A glutamine in a loop just past the end of a helix marks this site on a STAS domain-containing protein from Actinoplanes. Beside it lie a second helix end and two loop aspartates. The binder is a nanobody, numbered sequentially along its chain. All structures and binding outcomes here are computed, and none was measured.

Target: MVVERTPESCLRVQVTRTGPALVCIAVAGELDLDTAGVLAGRVRDALGLIQPDTMLLDLEKLEFIDVAGVRTLYELHAAAAAVDCTLVIRHAPRTTRWILSVLGLDELFALADRRQRHPEPGS

Starting nanobody: QVQLQESGGGLVQPGGSLRLSCAASGSIFSNNNMGWYRQVPGKERELVATIFSNGGTYFADSARGRFTISRGNAKNTVYLQMNNLKPEDTAVYYCWSRKKGRSDIDTWGQGTQVTVSS

Modelled complex:
């Protein structure tokens, strides 16, 4: 018996409504040519069903991304913007942020972690 | 004040077709996402199709491939063309609109009954 790798087994996507106009989409695993359709389907479904003003794409658990994965993120940002939804990236791993920066896409995604400029531990 | 007026529901045999219409004010038609929900008694309303203000479309899995949605500019009307209808498509179909960029503002029509039965 041959077990095939499926896109659903390598990329997990969880959609959470955090408000009437706000959706969080948590992504875990590997985002590449084989798995990109899973993410694209979930994002487009949320745009059609919920029609949020903002989507927070949480990449904290993203383990791998390639050029096809980045292209997919770019295309989904454009798809959301076309219906007045801002797609924002949160918690991108250092390697992902580096790839986005090298490709000139960091400003496009409005990397939301800029609010972490001075956490003051009152110890 | 916002008004949506549905028409086109009725009784049809399995495999048949119906076209639903939703007439809207010019302001709603031009500036809002519009679409259709349906409700089977005892269940929550479910999205069937959306047509975005930019002309893009979205279909729920149950409708994809069988239904199409379009805008008729001359009459400020959104159409849902339903083909290859099945008994499970029986429901009250509601037109709705949502202001672009304001997902917290929905307007609903009165509903039109679609019944698919031999």
């Amino acid at each position: 018996m041959v077990v095939e790798r499926t896109p659903e087994s390598c990329l997990r996507v969880q959609v959470t409504r955090t408000g009437p106009a706000l959706v969080c989409i948590a992504v875990a695993g590997e985002l590449d040519l084989d798995t990109a359709g899973v993410l694209a389907g979930r994002v487009r479904d949320a745009l059609g069903l919920i029609q949020p003003d903002t989507m927070l794409l949480d990449l904290e658990k993203l383990e791998f991304i390639d050029v096809a994965g980045v292209r997919t993120l770019y295309e989904l940002h454009a798809a959301a913007a076309a219906v007045d939804c801002t797609l924002v990236i949160r918690h991108a791993p250092r390697t992902t942020r580096w790839i986005l920066s090298v490709l000139g896409l960091d400003e496009l995604f409005a990397l939301a972690d800029r609010r972490q400029r001075h956490p003051e531990p009152g110890s | 004040q916002v008004q949506l007026q549905e028409s086109g529901g009725g009784l049809v045999q399995p495999g048949g077709s119906l076209r639903l219409s939703c007439a809207a004010s010019g302001s709603i038609f031009s500036n809002n996402n519009m679409g259709w929900y349906r409700q089977v008694p005892g269940k929550e309303r479910e999205l069937v199709a959306t047509i975005f203000s930019n002309g893009g479309t979205y279909f729920a899995d149950s409708a994809r491939g069988r239904f199409t949605i379009s805008r008729g500019n001359a009459k400020n009307t959104v159409y849902l063309q339903m083909n290859n209808l099945k008994p499970e498509d029986t429901a009250v179909y509601y037109c709705w609109s949502r202001k672009k960029g304001r997902s917290d503002i929905d307007t609903w029509g009165q509903g039109t009954q679609v019944t698919v039965s031999s």

That glutamine is the target's Q51, and the nanobody initially meets it with N33 in CDR1 and W96 in CDR3. Every change below is to the nanobody.

## Mutant 1

F52→S replaces a CDR2 ring resting on target V83. In CDR3, R98→K alters a hydrogen-bond donor to the target's I50 backbone, and R102→P replaces a residue without lasting contacts. The mutant scores below the starting design. Its placement is uncertain, and no single change can be blamed.

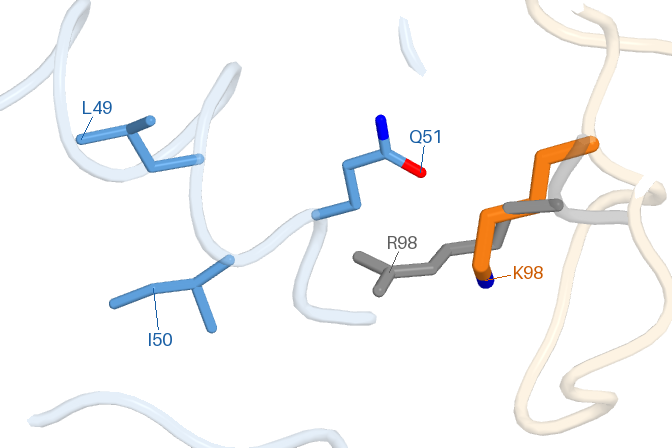
R98→K near target L49, I50 and Q51, with the old side chain gray, the new one orange and the target blue. Each close-up shows one of several predicted models, with close polar atoms joined by dashes; the description keeps to bonds found in a majority of the models.

## Mutant 2

N54→V in CDR2 and R98→Q alter the residues that hydrogen-bond to the target backbone at A82 and I50; R102→K comes with them. The modelled interaction gets weaker. No reliable binding geometry emerges, though valine's inability to make a side-chain hydrogen bond may contribute.

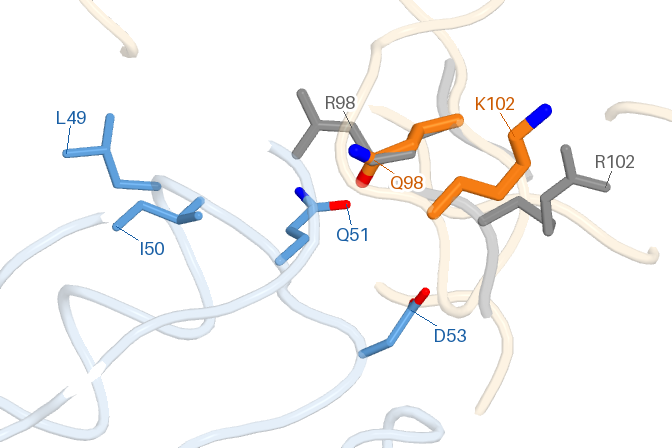
R98→Q and R102→K overlaid on the earlier pose, near target I50, Q51 and D53.

## Mutant 3

F52→L alone swaps the ring against target V83 for a branched aliphatic group. This is predicted to be deleterious. The new contacts are unresolved, but hydrophobicity alone seems insufficient here: the ring's size or flatness probably matters.

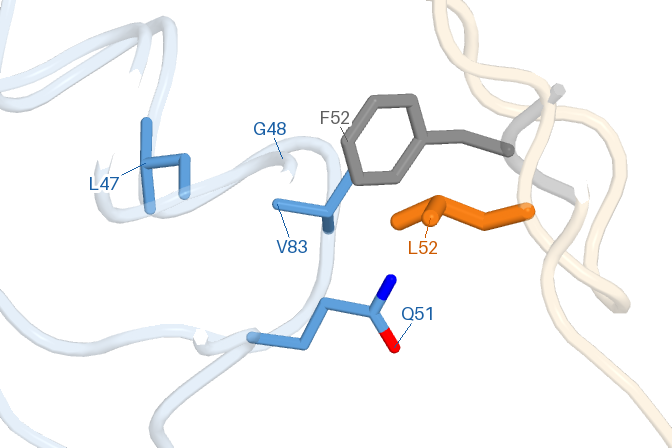
F52→L among target L47, G48, Q51 and V83.

## Mutant 4

N33→D puts a carboxylate in place of the amide that touches and hydrogen-bonds to target Q51. The result is a poorer predicted binder, with no settled position on the target. Aspartate keeps the shape but adds charge and cannot donate a hydrogen bond, either of which could explain the loss.

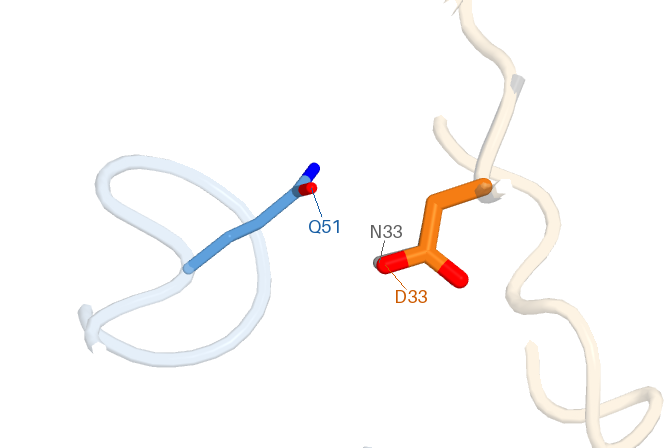
N33→D overlaid on the earlier pose, beside target Q51.

## Mutant 5

N54→F, G101→Y and S103→I all add bulk. N54 hydrogen-bonds to the target's A82 backbone, while in CDR3, G101 grazes target D53 and S103 hydrogen-bonds to the target's P20 backbone. By the model, this mutant is less likely to bind. It cannot be placed reliably; crowding and the loss of two polar side chains are both plausible causes.

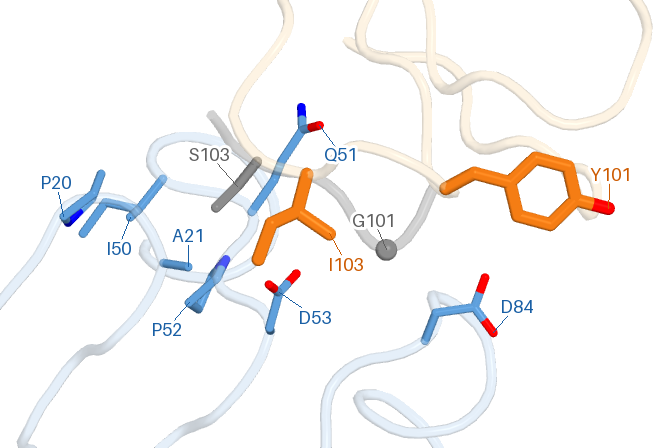
S103→I and G101→Y overlaid on the earlier pose, near target P20, D53 and D84.

## Mutant 6

N33→K, T50→M in CDR2 and S103→I replace the hydrogen-bond partners of target Q51, the G48 backbone and the P20 backbone, respectively. The combination scores below the start. Its docking is doubtful, perhaps because three small polar contacts are disturbed at once.

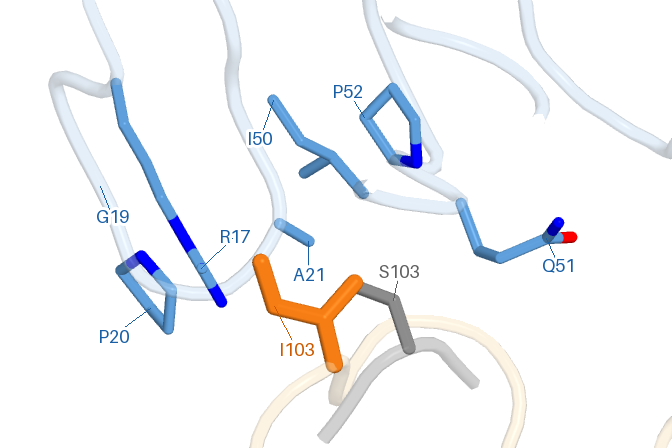
S103→I near target R17, P20 and A21.

## Mutant 7

T50→A, Y58→V and R98→Q shorten three side chains. Y58, in CDR2, lies across target R44, D45 and G48 and hydrogen-bonds to D45; the other two bond to the target backbone. The set is predicted to be roughly neutral and is not kept. The contacts cannot explain this tolerance, and without a trustworthy pose it is weak evidence that these residues are dispensable.

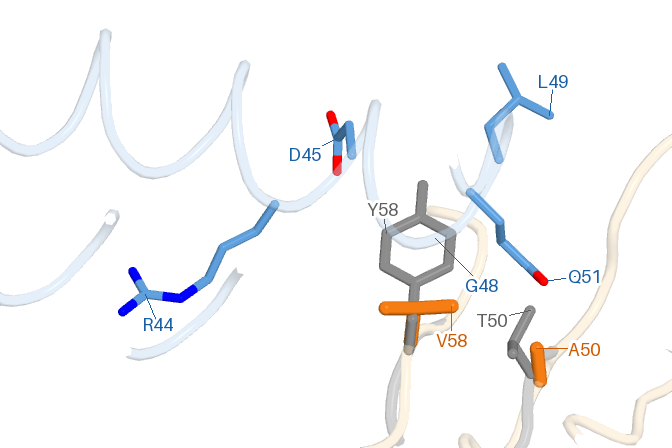
Y58→V and T50→A overlaid on the earlier pose, near target R44, D45 and G48.

## Mutant 8

N33→M and S103→N alter the partners of target Q51 and P20, and R102→N changes a residue with no regular partner. Predicted binding weakens, and the arrangement is unclear. Every mutant replacing N33 has lost ground, suggesting that a small neutral amide suits Q51, although only the aspartate was tried alone.

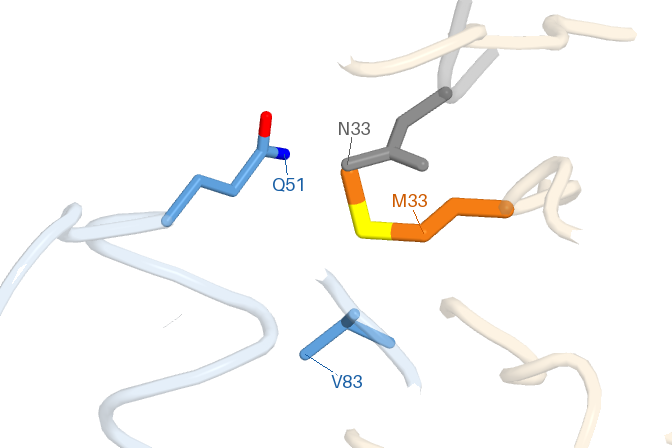
N33→M near target Q51 and V83.

## Mutant 9

F52→I, N54→I and Y58→H rework CDR2 where it meets target V83, A82 and the helix around D45. This is a poorer predicted binder than the start. Its contacts cannot be assigned, but the result fits a need for the ring at position 52.

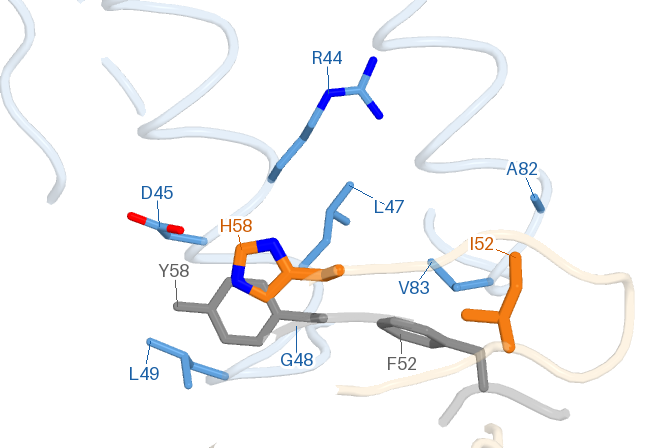
Y58→H and F52→I near target R44, D45, G48 and V83.

## Mutant 10

F52→V shrinks the side chain on target V83, while G101→T and S103→N alter CDR3 next to target D53 and P20. The modelled interaction gets weaker, with no dependable pose. Losing the ring is again a suspect, though the CDR3 changes may share the blame.

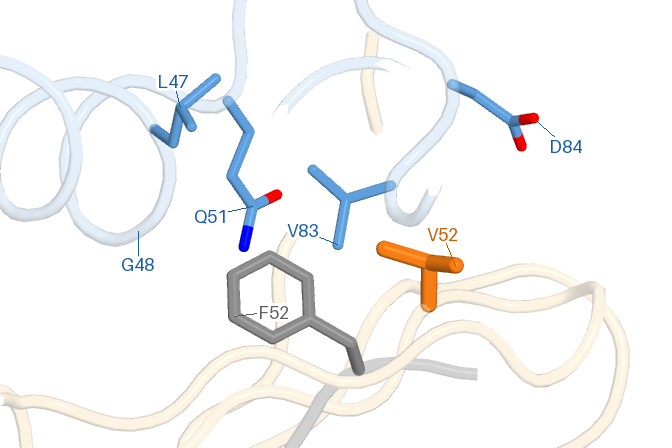
F52→V among target L47, Q51 and V83.

## Mutant 11

G56→V adds a side chain at a CDR2 position that makes no consistent contact. It is predicted to be beneficial, and this becomes the best design so far. V56 now rests against target V83, probably extending the hydrophobic contact that F52 provides.

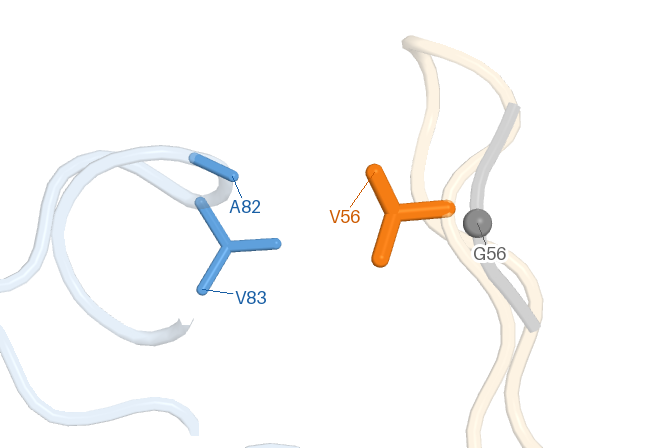
G56→V beside target A82 and V83.

## Mutant 12

F59→I, made on the V56 design, replaces a CDR2 ring that does not steadily engage the target. The mutant scores about level with the best design so far, and F59 stays. The isoleucine only brushes target D45, apparently too little to matter.

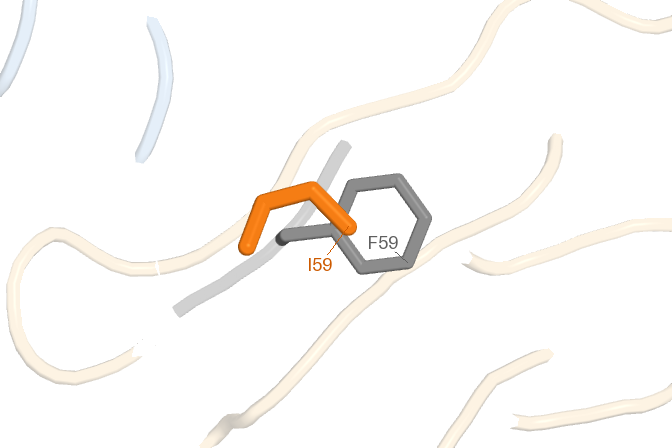
F59→I, with no target residue near enough to draw.

## Mutant 13

T50→L, N54→E and G101→H come together. In the best design so far, T50 touches target G48 and hydrogen-bonds to its backbone, N54 bonds to the target's A82 backbone, and G101 has no stable contact. The mutant is more likely to bind, by the model, and all three changes carry forward.

The nanobody shifts. L50 lies against target G48 and Q51, and H101 contacts target D53 and hydrogen-bonds to both D53 and D84. E54 leans on target V83, though close to the like-charged D84. Nanobody K100 trades its contacts with target Q51 for a bond to the V83 backbone, and R98 loses one to the target's L49 backbone. New packing and the histidine's bonds may outweigh the losses, but no change is tested separately.

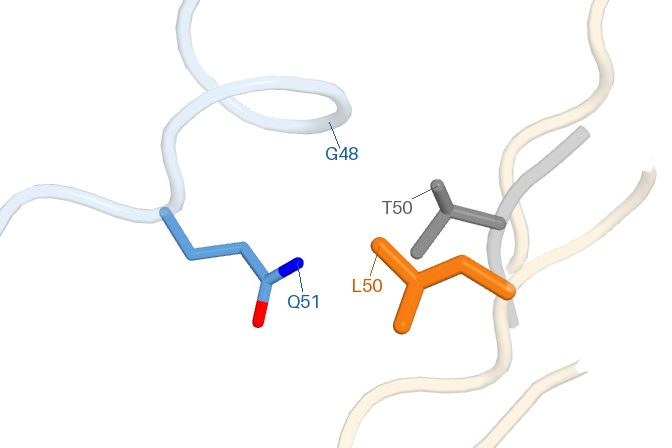
T50→L against target G48 and Q51.

## Mutant 14

N31→G in CDR1 joins R102→P and D106→E in CDR3; none of the old residues has a persistent target contact. The mutant scores above the best design so far and replaces it.

The new residues also stay clear of the target. Nanobody K100, however, regains the target's Q51 backbone and forms a salt bridge with D53, giving up V83, while H101 loses its bond to target D84. Altered loop shape may be responsible. R102→P also appeared in the lower-scoring first mutant, so proline alone cannot be credited.

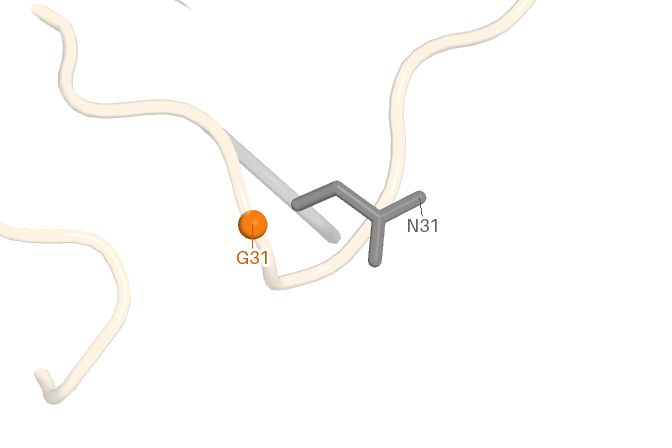
N31→G, with no target residue in drawing range.

## Mutant 15

L50→D and F52→A replace side chains that lie against target G48 and Q51, and Q51 and V83, respectively. D104→N alters a CDR3 residue that skims target P20. The modelled interaction gets much weaker, and the changes are dropped. No convincing pose remains, probably because two hydrophobic supports are removed and a charge is put in place of one.

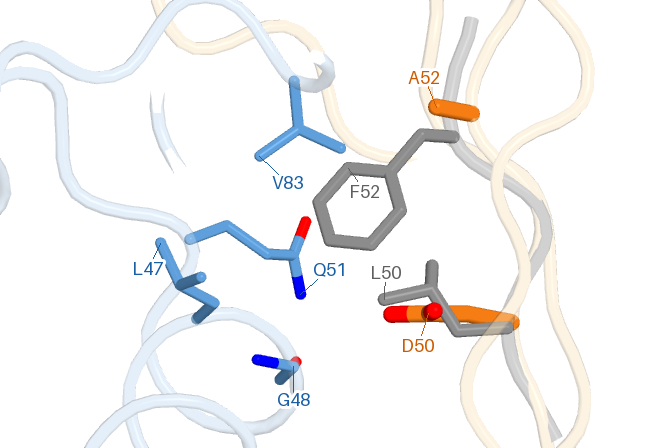
F52→A and L50→D overlaid on the earlier pose, near target G48, Q51 and V83.

## What the predictions favor

The best design overall is mutant 14, carrying N31→G, T50→L, N54→E, G56→V, G101→H, R102→P and D106→E. It is a far better predicted binder than the start, with moderate confidence in its interface.

Final nanobody: QVQLQESGGGLVQPGGSLRLSCAASGSIFSGNNMGWYRQVPGKERELVALIFSEGVTYFADSARGRFTISRGNAKNTVYLQMNNLKPEDTAVYYCWSRKKHPSDIETWGQGTQVTVSS

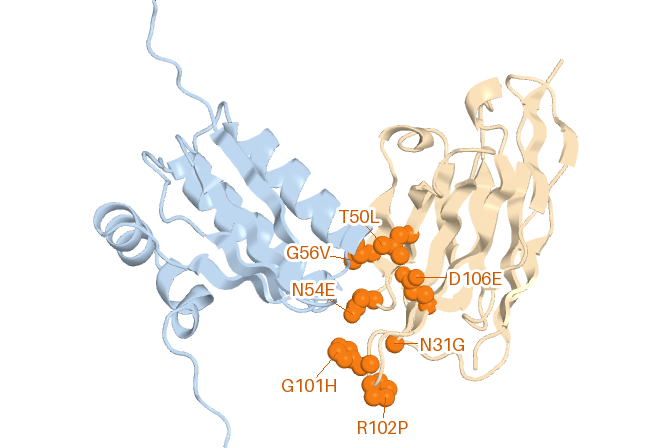
The final complex, with the target pale blue, the nanobody pale orange and the changed side chains as orange spheres.

The predictions favor surrounding target Q51 with the nanobody's hydrophobic L50, F52 and W96, plus a neutral amide at position 33. Target V83 suits an aromatic ring at 52 and a small hydrophobe at 56; these preferences, like that at 33, have support from single changes.

Around this core, nanobody K100 and H101 offer positive charge and hydrogen bonds to target D53, and framework L47 rests on target L49. Nanobody Y58 bonds to target D45 and R98 to the target's I50 backbone, though neither is shown to be essential. Two like-charge pairings remain unresolved: nanobody E54 near target D84, and nanobody R98 near target R17.

The predictions argue against smaller, non-aromatic side chains at 52, aspartate at 33 and, less certainly, a charge at 50 or replacement of S103.